Shaping a nanobody against BTB and MATH domain-containing protein 42

The starting design is a nanobody lying across a largely helical surface of BTB and MATH domain-containing protein 42 from Ditylenchus destructor. All structures and binding changes here are computational predictions, not observations.

Target sequence: MLEYMYSGVVKNEVMEELAPNLLPLADKYIVISLKEMCEIFLASKLTTANVLEAAMFADRYSAAKLKKACINRFAIDGRAILQSREWEDLKIKDKDFANELLELMINDQPNFGDM

Starting nanobody: QVKLEESGGGLVQAGGSLRLSCAASGRTDIINMMGWFRQTPGKERELVAAITFLLGITHYADSVKGRFTISRDNAKSTVYLQMNSLKPEDTAVYYCAALDMAKSRLYWGPGTQVTVSS

Folding the sequences together gives this model.
């Protein structure tokens, strides 16, 4: 991904010569690559202490890959996260999202999926 | 909207240092990631360095790793690129970019010239 973005960015001069309607397409490519890069970077640094903040970010910005990584981390660290101050704050700030996270944790457990 | 303004470019001798700044103004609360791209005439614009606003995670192109450092001042919505051990091949126009992930929109600065003389 990063090598493609690093090497595959379309030149500004080519964009200007081809057609004005191609300029939004080149930016769209860069945006897609940067969004994926942002999600990969954040996912690589998830911890028990930051995973709720990362999950709220992923929900707010429709970052599906990061959200999946957060849910996987939640399955590992769920007890500690549910006892945290950050969890209490989330329940006050966004009860529906907190309920969604709980449901995803339960449904993502291997034994629950066999039921 | 978001407006980006770069500063700090210029002429420097090989082996020298420069510090670029990019100040974001306007709706800065929507920015998720900022970075620096560079471009020479006839070549593709390439990513140099990037920093996420959440958690401050940084990334660098291999060609600048160990020589360049990206940082962010949250209070000013400003990112910096400290460029050390500059080489003639670092000569380029450097563009600041900011990503709004929610709207899939990328904002660009007007660019600042960096010239490294041998």
């Amino acid at each position: 991904m990063l090598e493609y973005m690093y090497s595959g960015v379309v030149k500004n001069e080519v964009m200007e010569e081809l057609a004005p309607n191609l300029l939004p397409l080149a930016d769209k490519y860069i945006v897609i690559s940067l969004k994926e890069m942002c999600e990969i970077f954040l996912a690589s640094k998830l911890t028990t202490a930051n995973v709720l903040e990362a999950a709220m970010f992923a929900d707010r910005y429709s970052a599906a890959k990061l959200k999946k990584a957060c849910i996987n981390r939640f399955a590992i660290d769920g007890r500690a996260i549910l006892q945290s101050r950050e969890w209490e704050d989330l329940k006050i700030k966004d009860k529906d999202f907190a309920n969604e996270l709980l449901e995803l944790m339960i449904n993502d457990q291997p034994n629950f999926g066999d039921m | 909207q978001v407006k980006l303004e770069e500063s700090g470019g210029g002429l420097v001798q090989a082996g020298g240092s420069l510090r670029l700044s990019c100040a974001a103004s306007g709706r800065t609360d929507i920015i998720n990631m900022m970075g620096w791209f560079r471009q020479t005439p006839g070549k593709e614009r390439e990513l140099v360095a990037a920093i996420t606003f959440l958690l401050g995670i940084t990334h660098y192109a291999d060609s600048v790793k160990g020589r360049f450092t990206i940082s962010r001042d949250n209070a000013k919505s400003t990112v910096y690129l400290q460029m050390n051990s500059l080489k003639p091949e670092d000569t380029a126009v450097y563009y600041c970019a900011a990503l709004d992930m929610a709207k899939s929109r990328l904002y660009w600065g007007p660019g600042t010239q960096v010239t490294v003389s041998s």

Numbering is sequential along each chain, not by an antibody scheme. Of the binder's three loops, CDR1 reaches target Phe57 and Tyr61, CDR2 covers target Phe41 and Leu42, and CDR3 lies over target Val31, Leu34 and Lys35. The framework meets target Asp27, Ile30 and Met37. Every mutation is made in the binder, on the running best, which is initially the starting design.

Design 1. Q: Binder Ile30, in CDR1, has no steady target contact. Quick check on p.Ile30Ser: predicted gain, loss, or wash? A: Loss, so the starting design stays. The variant cannot be placed reliably, and the contacts do not explain why.

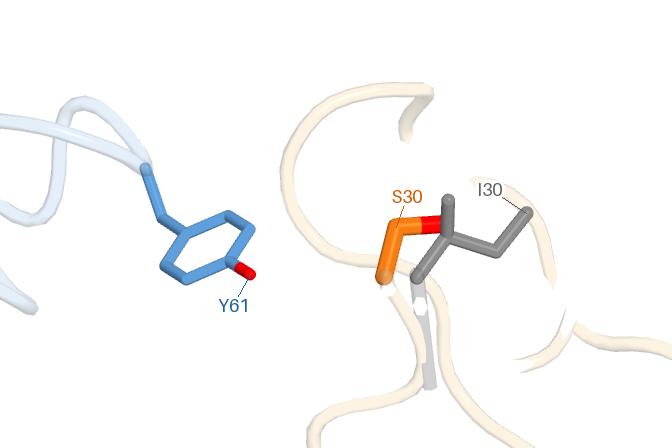
The p.Ile30Ser variant is overlaid on the earlier pose, with the old side chain gray, the new one orange and target Tyr61 blue. Throughout, dashed lines are the polar contacts of just the one model drawn; the description keeps to bonds found in a majority of the models.

Design 2. Q: CDR1 Met33 rests against target Cys38 and Phe41, and CDR3 Ser104 hydrogen-bonds to target Lys35. What verdict would you give p.Met33Ala/p.Ser104Asp? A: Very unfavourable; predicted binding falls sharply, and both are dropped. No dependable pose emerges. Lost nonpolar bulk, a poorly accommodated charge, or both could be responsible.

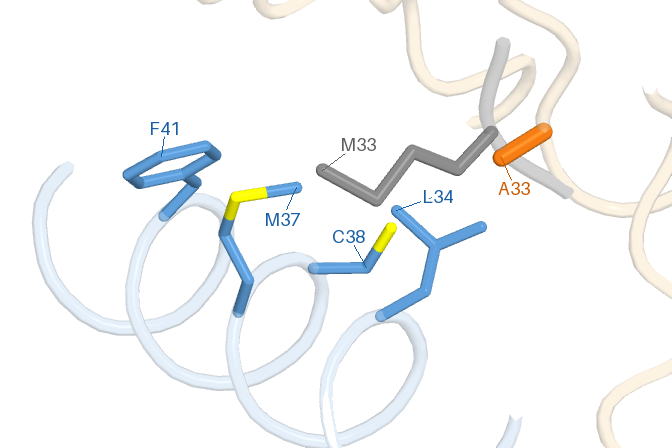
The p.Met33Ala mutation is shown with target Leu34, Met37, Cys38 and Phe41.

Design 3. Q: CDR2 Thr52 sits on target Cys38, Phe41 and Leu42. What is the expected outcome of p.Thr52Ile? A: Probably improved binding, and Ile52 joins the running best. It touches the same residues, and replacing a hydroxyl with hydrocarbon likely suits this greasy patch. Among other shifts, binder Asp29 gains a backbone hydrogen bond to target Arg60, while binder Asn32 loses its bond to target Tyr61.

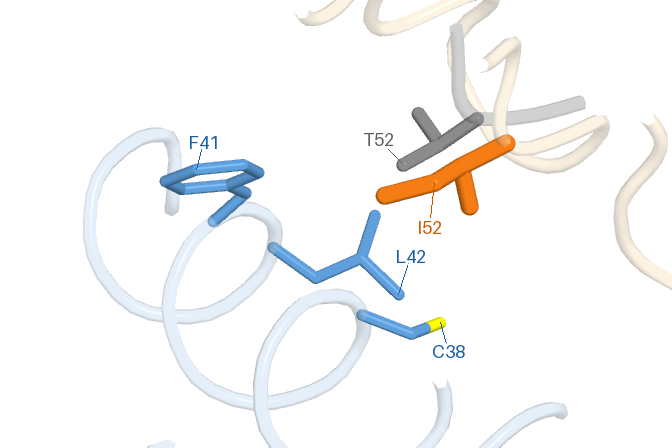
Target Cys38, Phe41 and Leu42 appear around p.Thr52Ile.

Design 4. Q: CDR3 Ser104 now only grazes target Val31. Is p.Ser104Leu a predicted gain, loss, or wash? A: A large loss; serine stays. Leucine merely brushes target Leu34 and Cys38, which explains little. The loop may need a small residue to hold its shape.

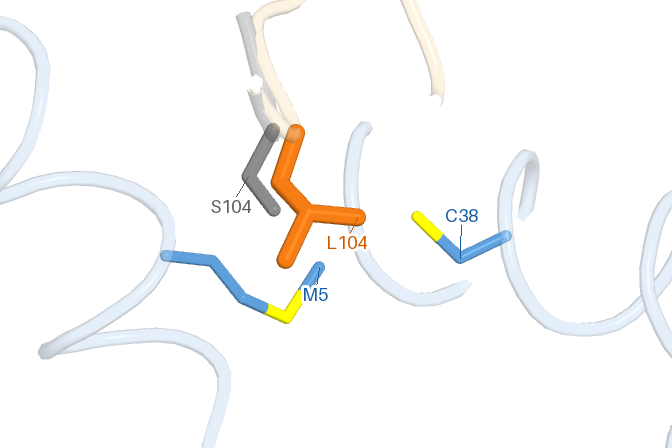
The p.Ser104Leu mutation appears with target Met5 and Cys38, the old binder overlaid on the new pose.

Design 5. Q: CDR3 Leu106 lies against target Ile30 and Val31. What is your verdict on p.Leu106Tyr? A: Very unfavourable; predicted binding drops steeply, and leucine stays. The binder finds no convincing placement, perhaps because a long, rigid ring cannot fit where leucine does.

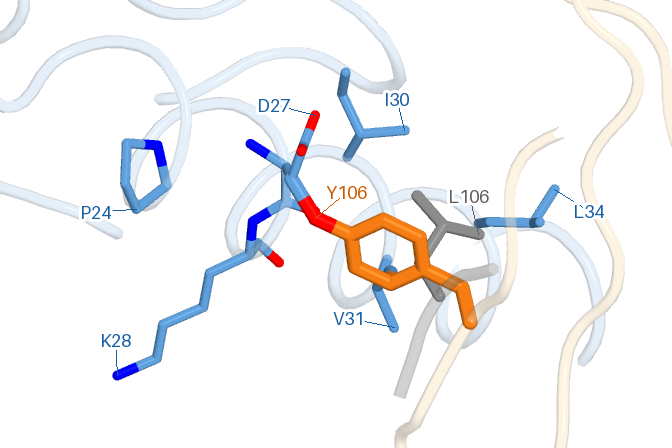
The p.Leu106Tyr mutation is drawn near target Asp27, Ile30, Val31 and Leu34.

Design 6. Q: CDR3 Leu99 contacts target Val31 and Leu34. What outcome do you expect from p.Leu99Trp? A: Probably much weaker binding, so leucine remains. The pose becomes uncertain. Tryptophan is also hydrophobic, but its double ring likely crowds the target helix.

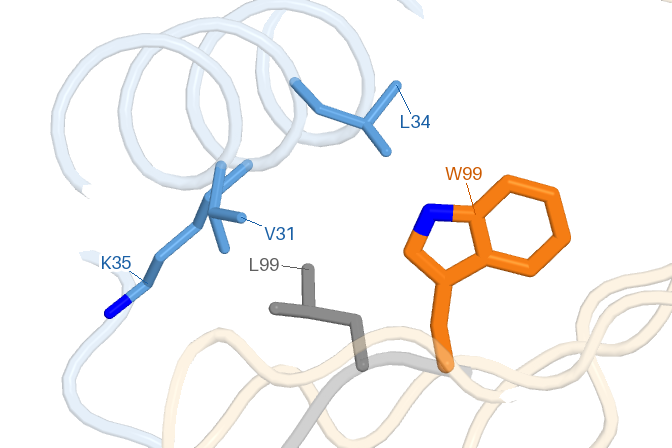
Target Val31, Leu34 and Lys35 accompany p.Leu99Trp.

Design 7. Q: CDR2 Ile52 covers target Cys38, Phe41 and Leu42. Quick check on p.Ile52Tyr: predicted gain, loss, or wash? A: Loss; isoleucine stays. Tyrosine hydrogen-bonds to the backbone of target Leu34 but gives up target Leu42. The pose shifts, and the bond from binder Asp29 to target Arg60 disappears. Making room for the ring seems to cost more than its hydrogen bond returns.

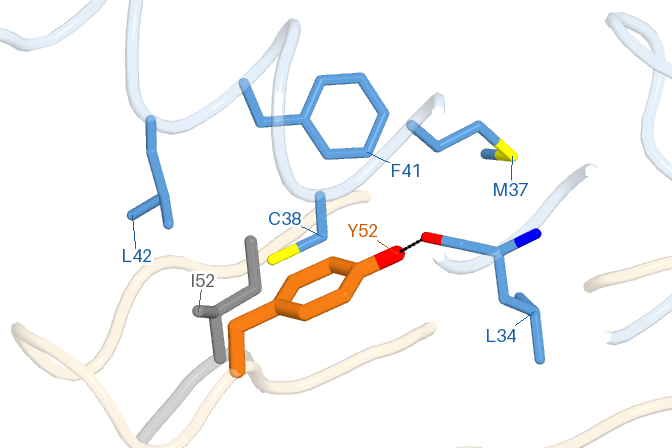
The p.Ile52Tyr mutation is shown with target Leu34, Cys38, Phe41 and Leu42.

Design 8. Q: CDR1 Ile30 skims target Arg60 and Tyr61, and CDR2 Ala50 scarcely reaches target Met37. What verdict would you give p.Ile30Ser/p.Ala50Leu? A: Favourable; predicted binding goes up, and both enter the running best. Binder Ser30 remains peripheral, while Leu50 settles against target Met37 as binder Met33 leaves it. Leucine plausibly fills a nonpolar gap. Serine alone fares worse on the starting design, but leucine is never tried alone, so the credit remains unassigned.

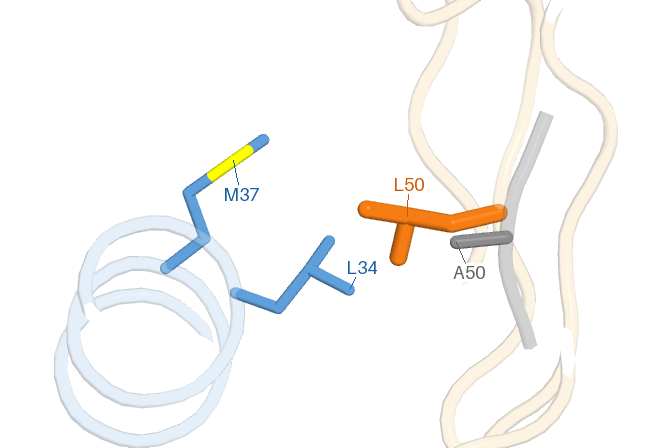
Target Leu34 and Met37 appear beside p.Ala50Leu.

Design 9. Q: CDR1 Asn32 leans on target Phe57 and Tyr61. What is the expected outcome of p.Asn32His? A: Probably unchanged binding, so asparagine stays. Histidine keeps both contacts and hydrogen-bonds to target Tyr61. CDR3 loses contacts with target Asp27, Val31 and Cys38, however, which may cancel the gains.

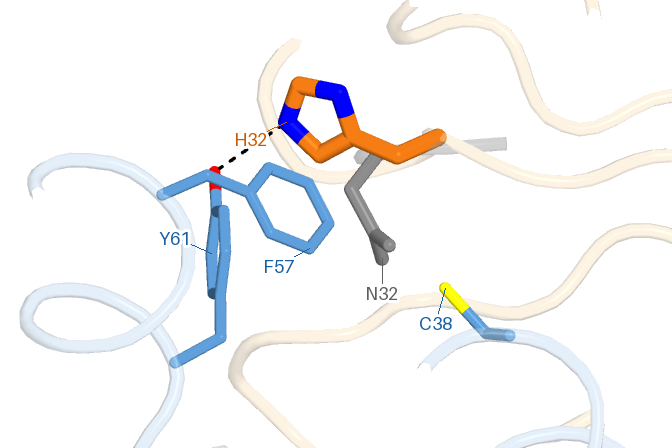
The p.Asn32His mutation is drawn with target Cys38, Phe57 and Tyr61.

Design 10. Q: CDR1 Asn32 touches target Phe57 and Tyr61, and CDR3 Leu106 touches target Asp27, Ile30 and Val31. Is p.Asn32Lys/p.Leu106Val a predicted gain, loss, or wash? A: Wash; neither is kept. Lysine retains both aromatic partners, presumably through its hydrocarbon stem. The shorter valine loses target Ile30 but keeps the others. Both may be tolerated, or their effects may cancel.

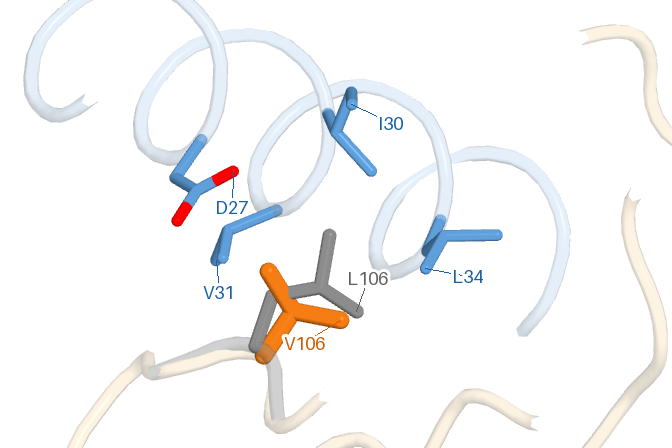
The p.Leu106Val mutation appears with target Asp27, Ile30, Val31 and Leu34, the old binder overlaid on the new pose.

Design 11. Q: CDR2 Ile57 spans target Phe41, Leu42 and Lys45. How would you judge p.Ile57Ala? A: Unfavourable; predicted binding goes down, and isoleucine stays. Alanine reaches only target Lys45. A lone methyl group probably offers too little cover for this nonpolar surface.

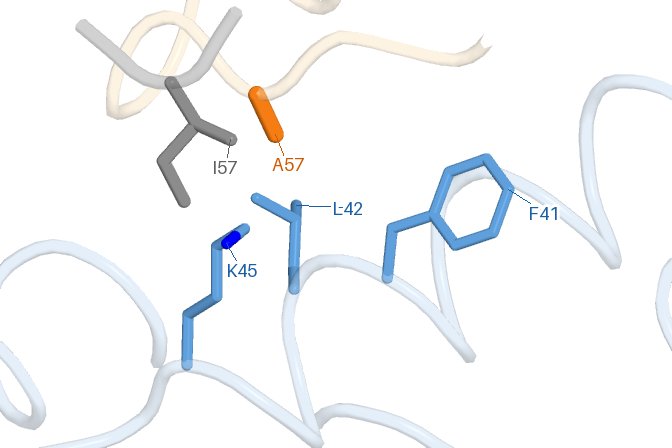
Target Phe41, Leu42 and Lys45 are shown with p.Ile57Ala.

Design 12. Q: CDR2 Leu54 nestles among target Leu42, Glu53, Ala54 and Phe57, while CDR3 Leu106 meets target Asp27, Ile30 and Val31. What do you expect from p.Leu54Trp/p.Leu106Tyr? A: Probably greatly diminished binding, and both are discarded. No trustworthy pose results. Binder Tyr106 is damaging alone in design 5 and could account for this, leaving tryptophan's effect unknown.

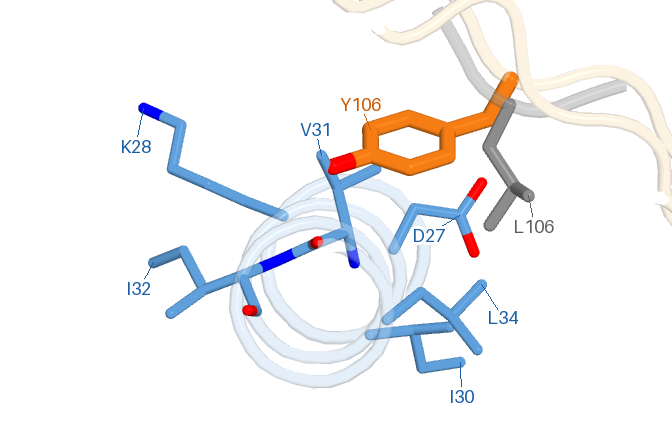
The p.Leu106Tyr mutation is overlaid on the earlier pose near target Asp27, Ile30, Val31 and Leu34.

Design 13. Q: CDR2 Leu55 touches target Leu42 and Asn50. Quick check on p.Leu55Trp: predicted gain, loss, or wash? A: Gain, and Trp55 joins the running best. It keeps both partners, adds target Lys45 and Ala54, and hydrogen-bonds to target Glu53. This partly polar site apparently has room for a broad ring and a use for its NH donor.

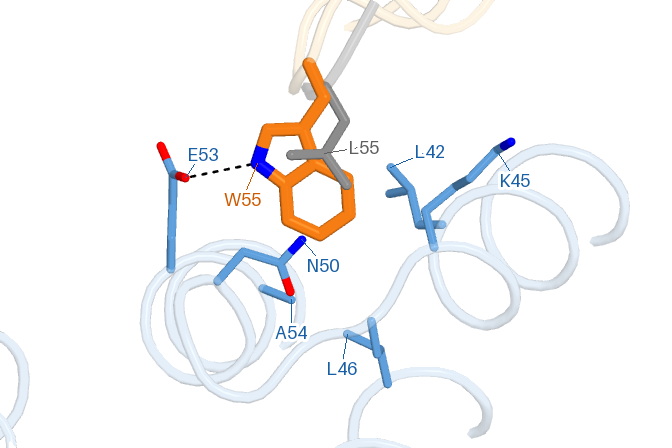
The p.Leu55Trp mutation is shown among target Leu42, Lys45, Asn50, Glu53 and Ala54.

Design 14. Q: CDR1 Ser30 now makes a backbone hydrogen bond to target Tyr61. What verdict would you give p.Ser30Met? A: Neutral; predicted binding is about flat, and serine stays. Methionine lies against target Arg60 and Tyr61, but restraining a flexible side chain at the rim may cost as much as it earns.

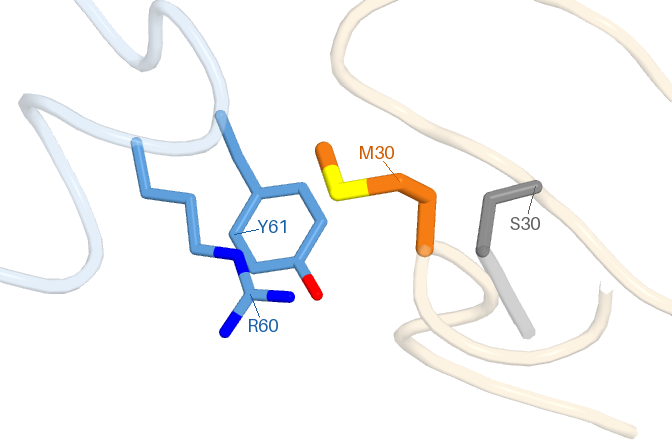
Target Arg60 and Tyr61 appear beside p.Ser30Met.

Design 15. Q: CDR2 Ile57 contacts target Phe41, Leu42 and Lys45, and CDR3 Ala102 contacts target Tyr61. What is the expected outcome of p.Ile57Val/p.Ala102Glu? A: Probably unchanged binding; neither is carried forward. Valine keeps only target Lys45, while glutamate retains target Tyr61 and forms a salt bridge with target Arg60. The bridge may offset lost packing, or valine may simply be a milder truncation than alanine.

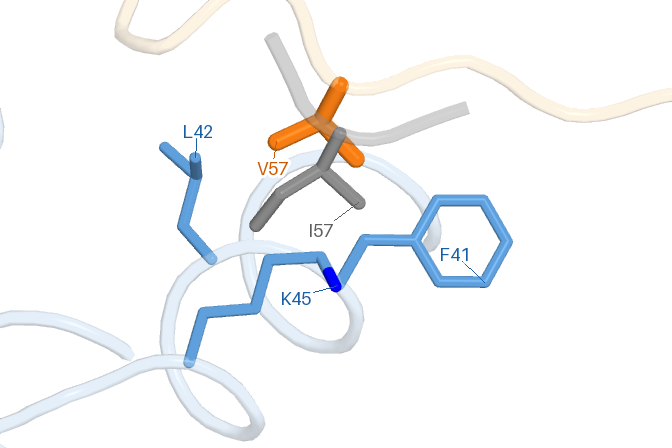
The p.Ile57Val mutation is drawn with target Phe41, Leu42 and Lys45.

Design 16. Q: CDR2 Trp55 covers target Leu42, Lys45, Asn50 and Ala54 and hydrogen-bonds to target Glu53. Is p.Trp55Asp a predicted gain, loss, or wash? A: A large loss; tryptophan stays. The complex has no reliable arrangement. Aspartate removes the ring and its donor, and its charge likely repels target Glu53.

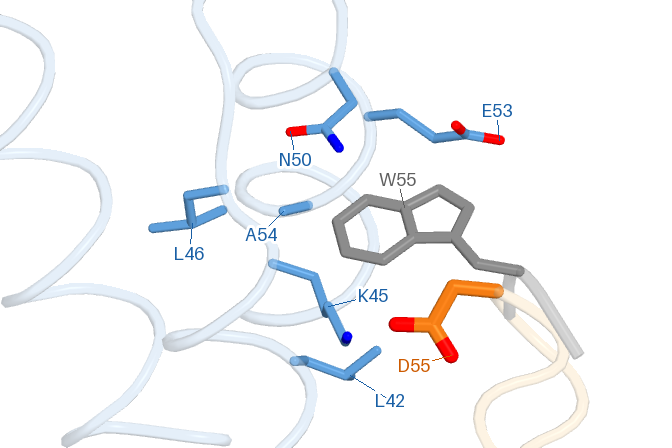
The p.Trp55Asp variant is overlaid on the earlier pose with target Leu42, Lys45, Asn50, Glu53 and Ala54.

Design 17. Q: CDR1 Ile31 lightly brushes target Tyr61, and CDR3 Met101 fits against target Lys35, Cys38 and Tyr61. What is your verdict on p.Ile31Ser/p.Met101Tyr? A: Unfavourable; predicted binding goes down, and neither is kept. Binder Ser31 remains marginal. Tyr101 hydrogen-bonds to target Glu39, makes a backbone bond with target Lys35 and reaches target Ala63, but leaves target Cys38. The polar contacts may not repay that loss, though serine could also be responsible.

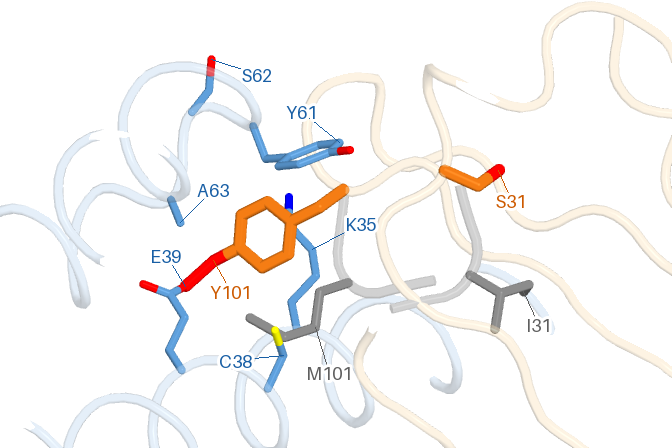
The p.Ile31Ser/p.Met101Tyr pair is shown with target Lys35, Cys38, Glu39, Tyr61 and Ala63.

The best overall is design 13, which carries p.Ile30Ser/p.Ala50Leu/p.Thr52Ile/p.Leu55Trp. It is predicted to bind far better than the start, with a confidently modelled interface.

Final nanobody: QVKLEESGGGLVQAGGSLRLSCAASGRTDSINMMGWFRQTPGKERELVALIIFLWGITHYADSVKGRFTISRDNAKSTVYLQMNSLKPEDTAVYYCAALDMAKSRLYWGPGTQVTVSS

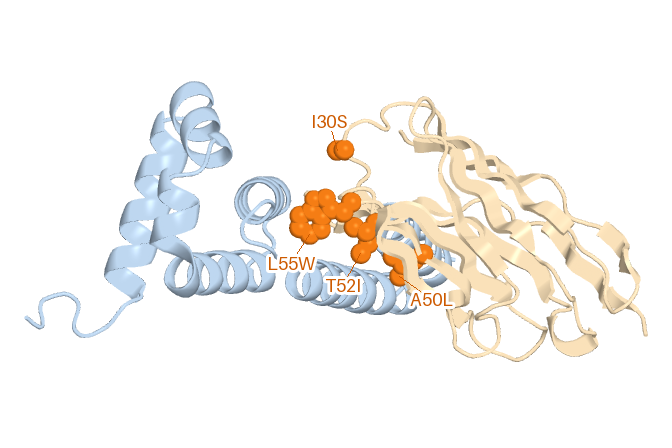
The whole final complex shows the target in pale blue, the binder in pale orange and the side chains that differ from the start as orange spheres.

The predictions favour a hydrophobic CDR2 along the target helix from Leu34 to Lys45. Binder Ile52 and Ile57 cover target Phe41 and Leu42, binder Leu54 reaches target Phe57, and binder Trp55 combines a broad ring with a hydrogen bond to target Glu53. Binder Leu50, which arrives together with Ser30, ends up against target Leu34.

In CDR3, they favour medium-sized nonpolar side chains, as in Leu99, Met101 and Leu106, beside framework Phe37 and Trp108 on target Ile30. Near target Arg60 and Tyr61, binder positions 30, 32 and 102 accept some variety, but extra contacts there bring no clear predicted gain.

The predictions argue against bulky aromatics at binder positions 52, 99 and 106, alanine at 57, aspartate at 55 and leucine at 104. Keeping binder Met33 and Ser104 is the cautious choice. A new hydrogen bond appears most useful when the existing nonpolar fit survives.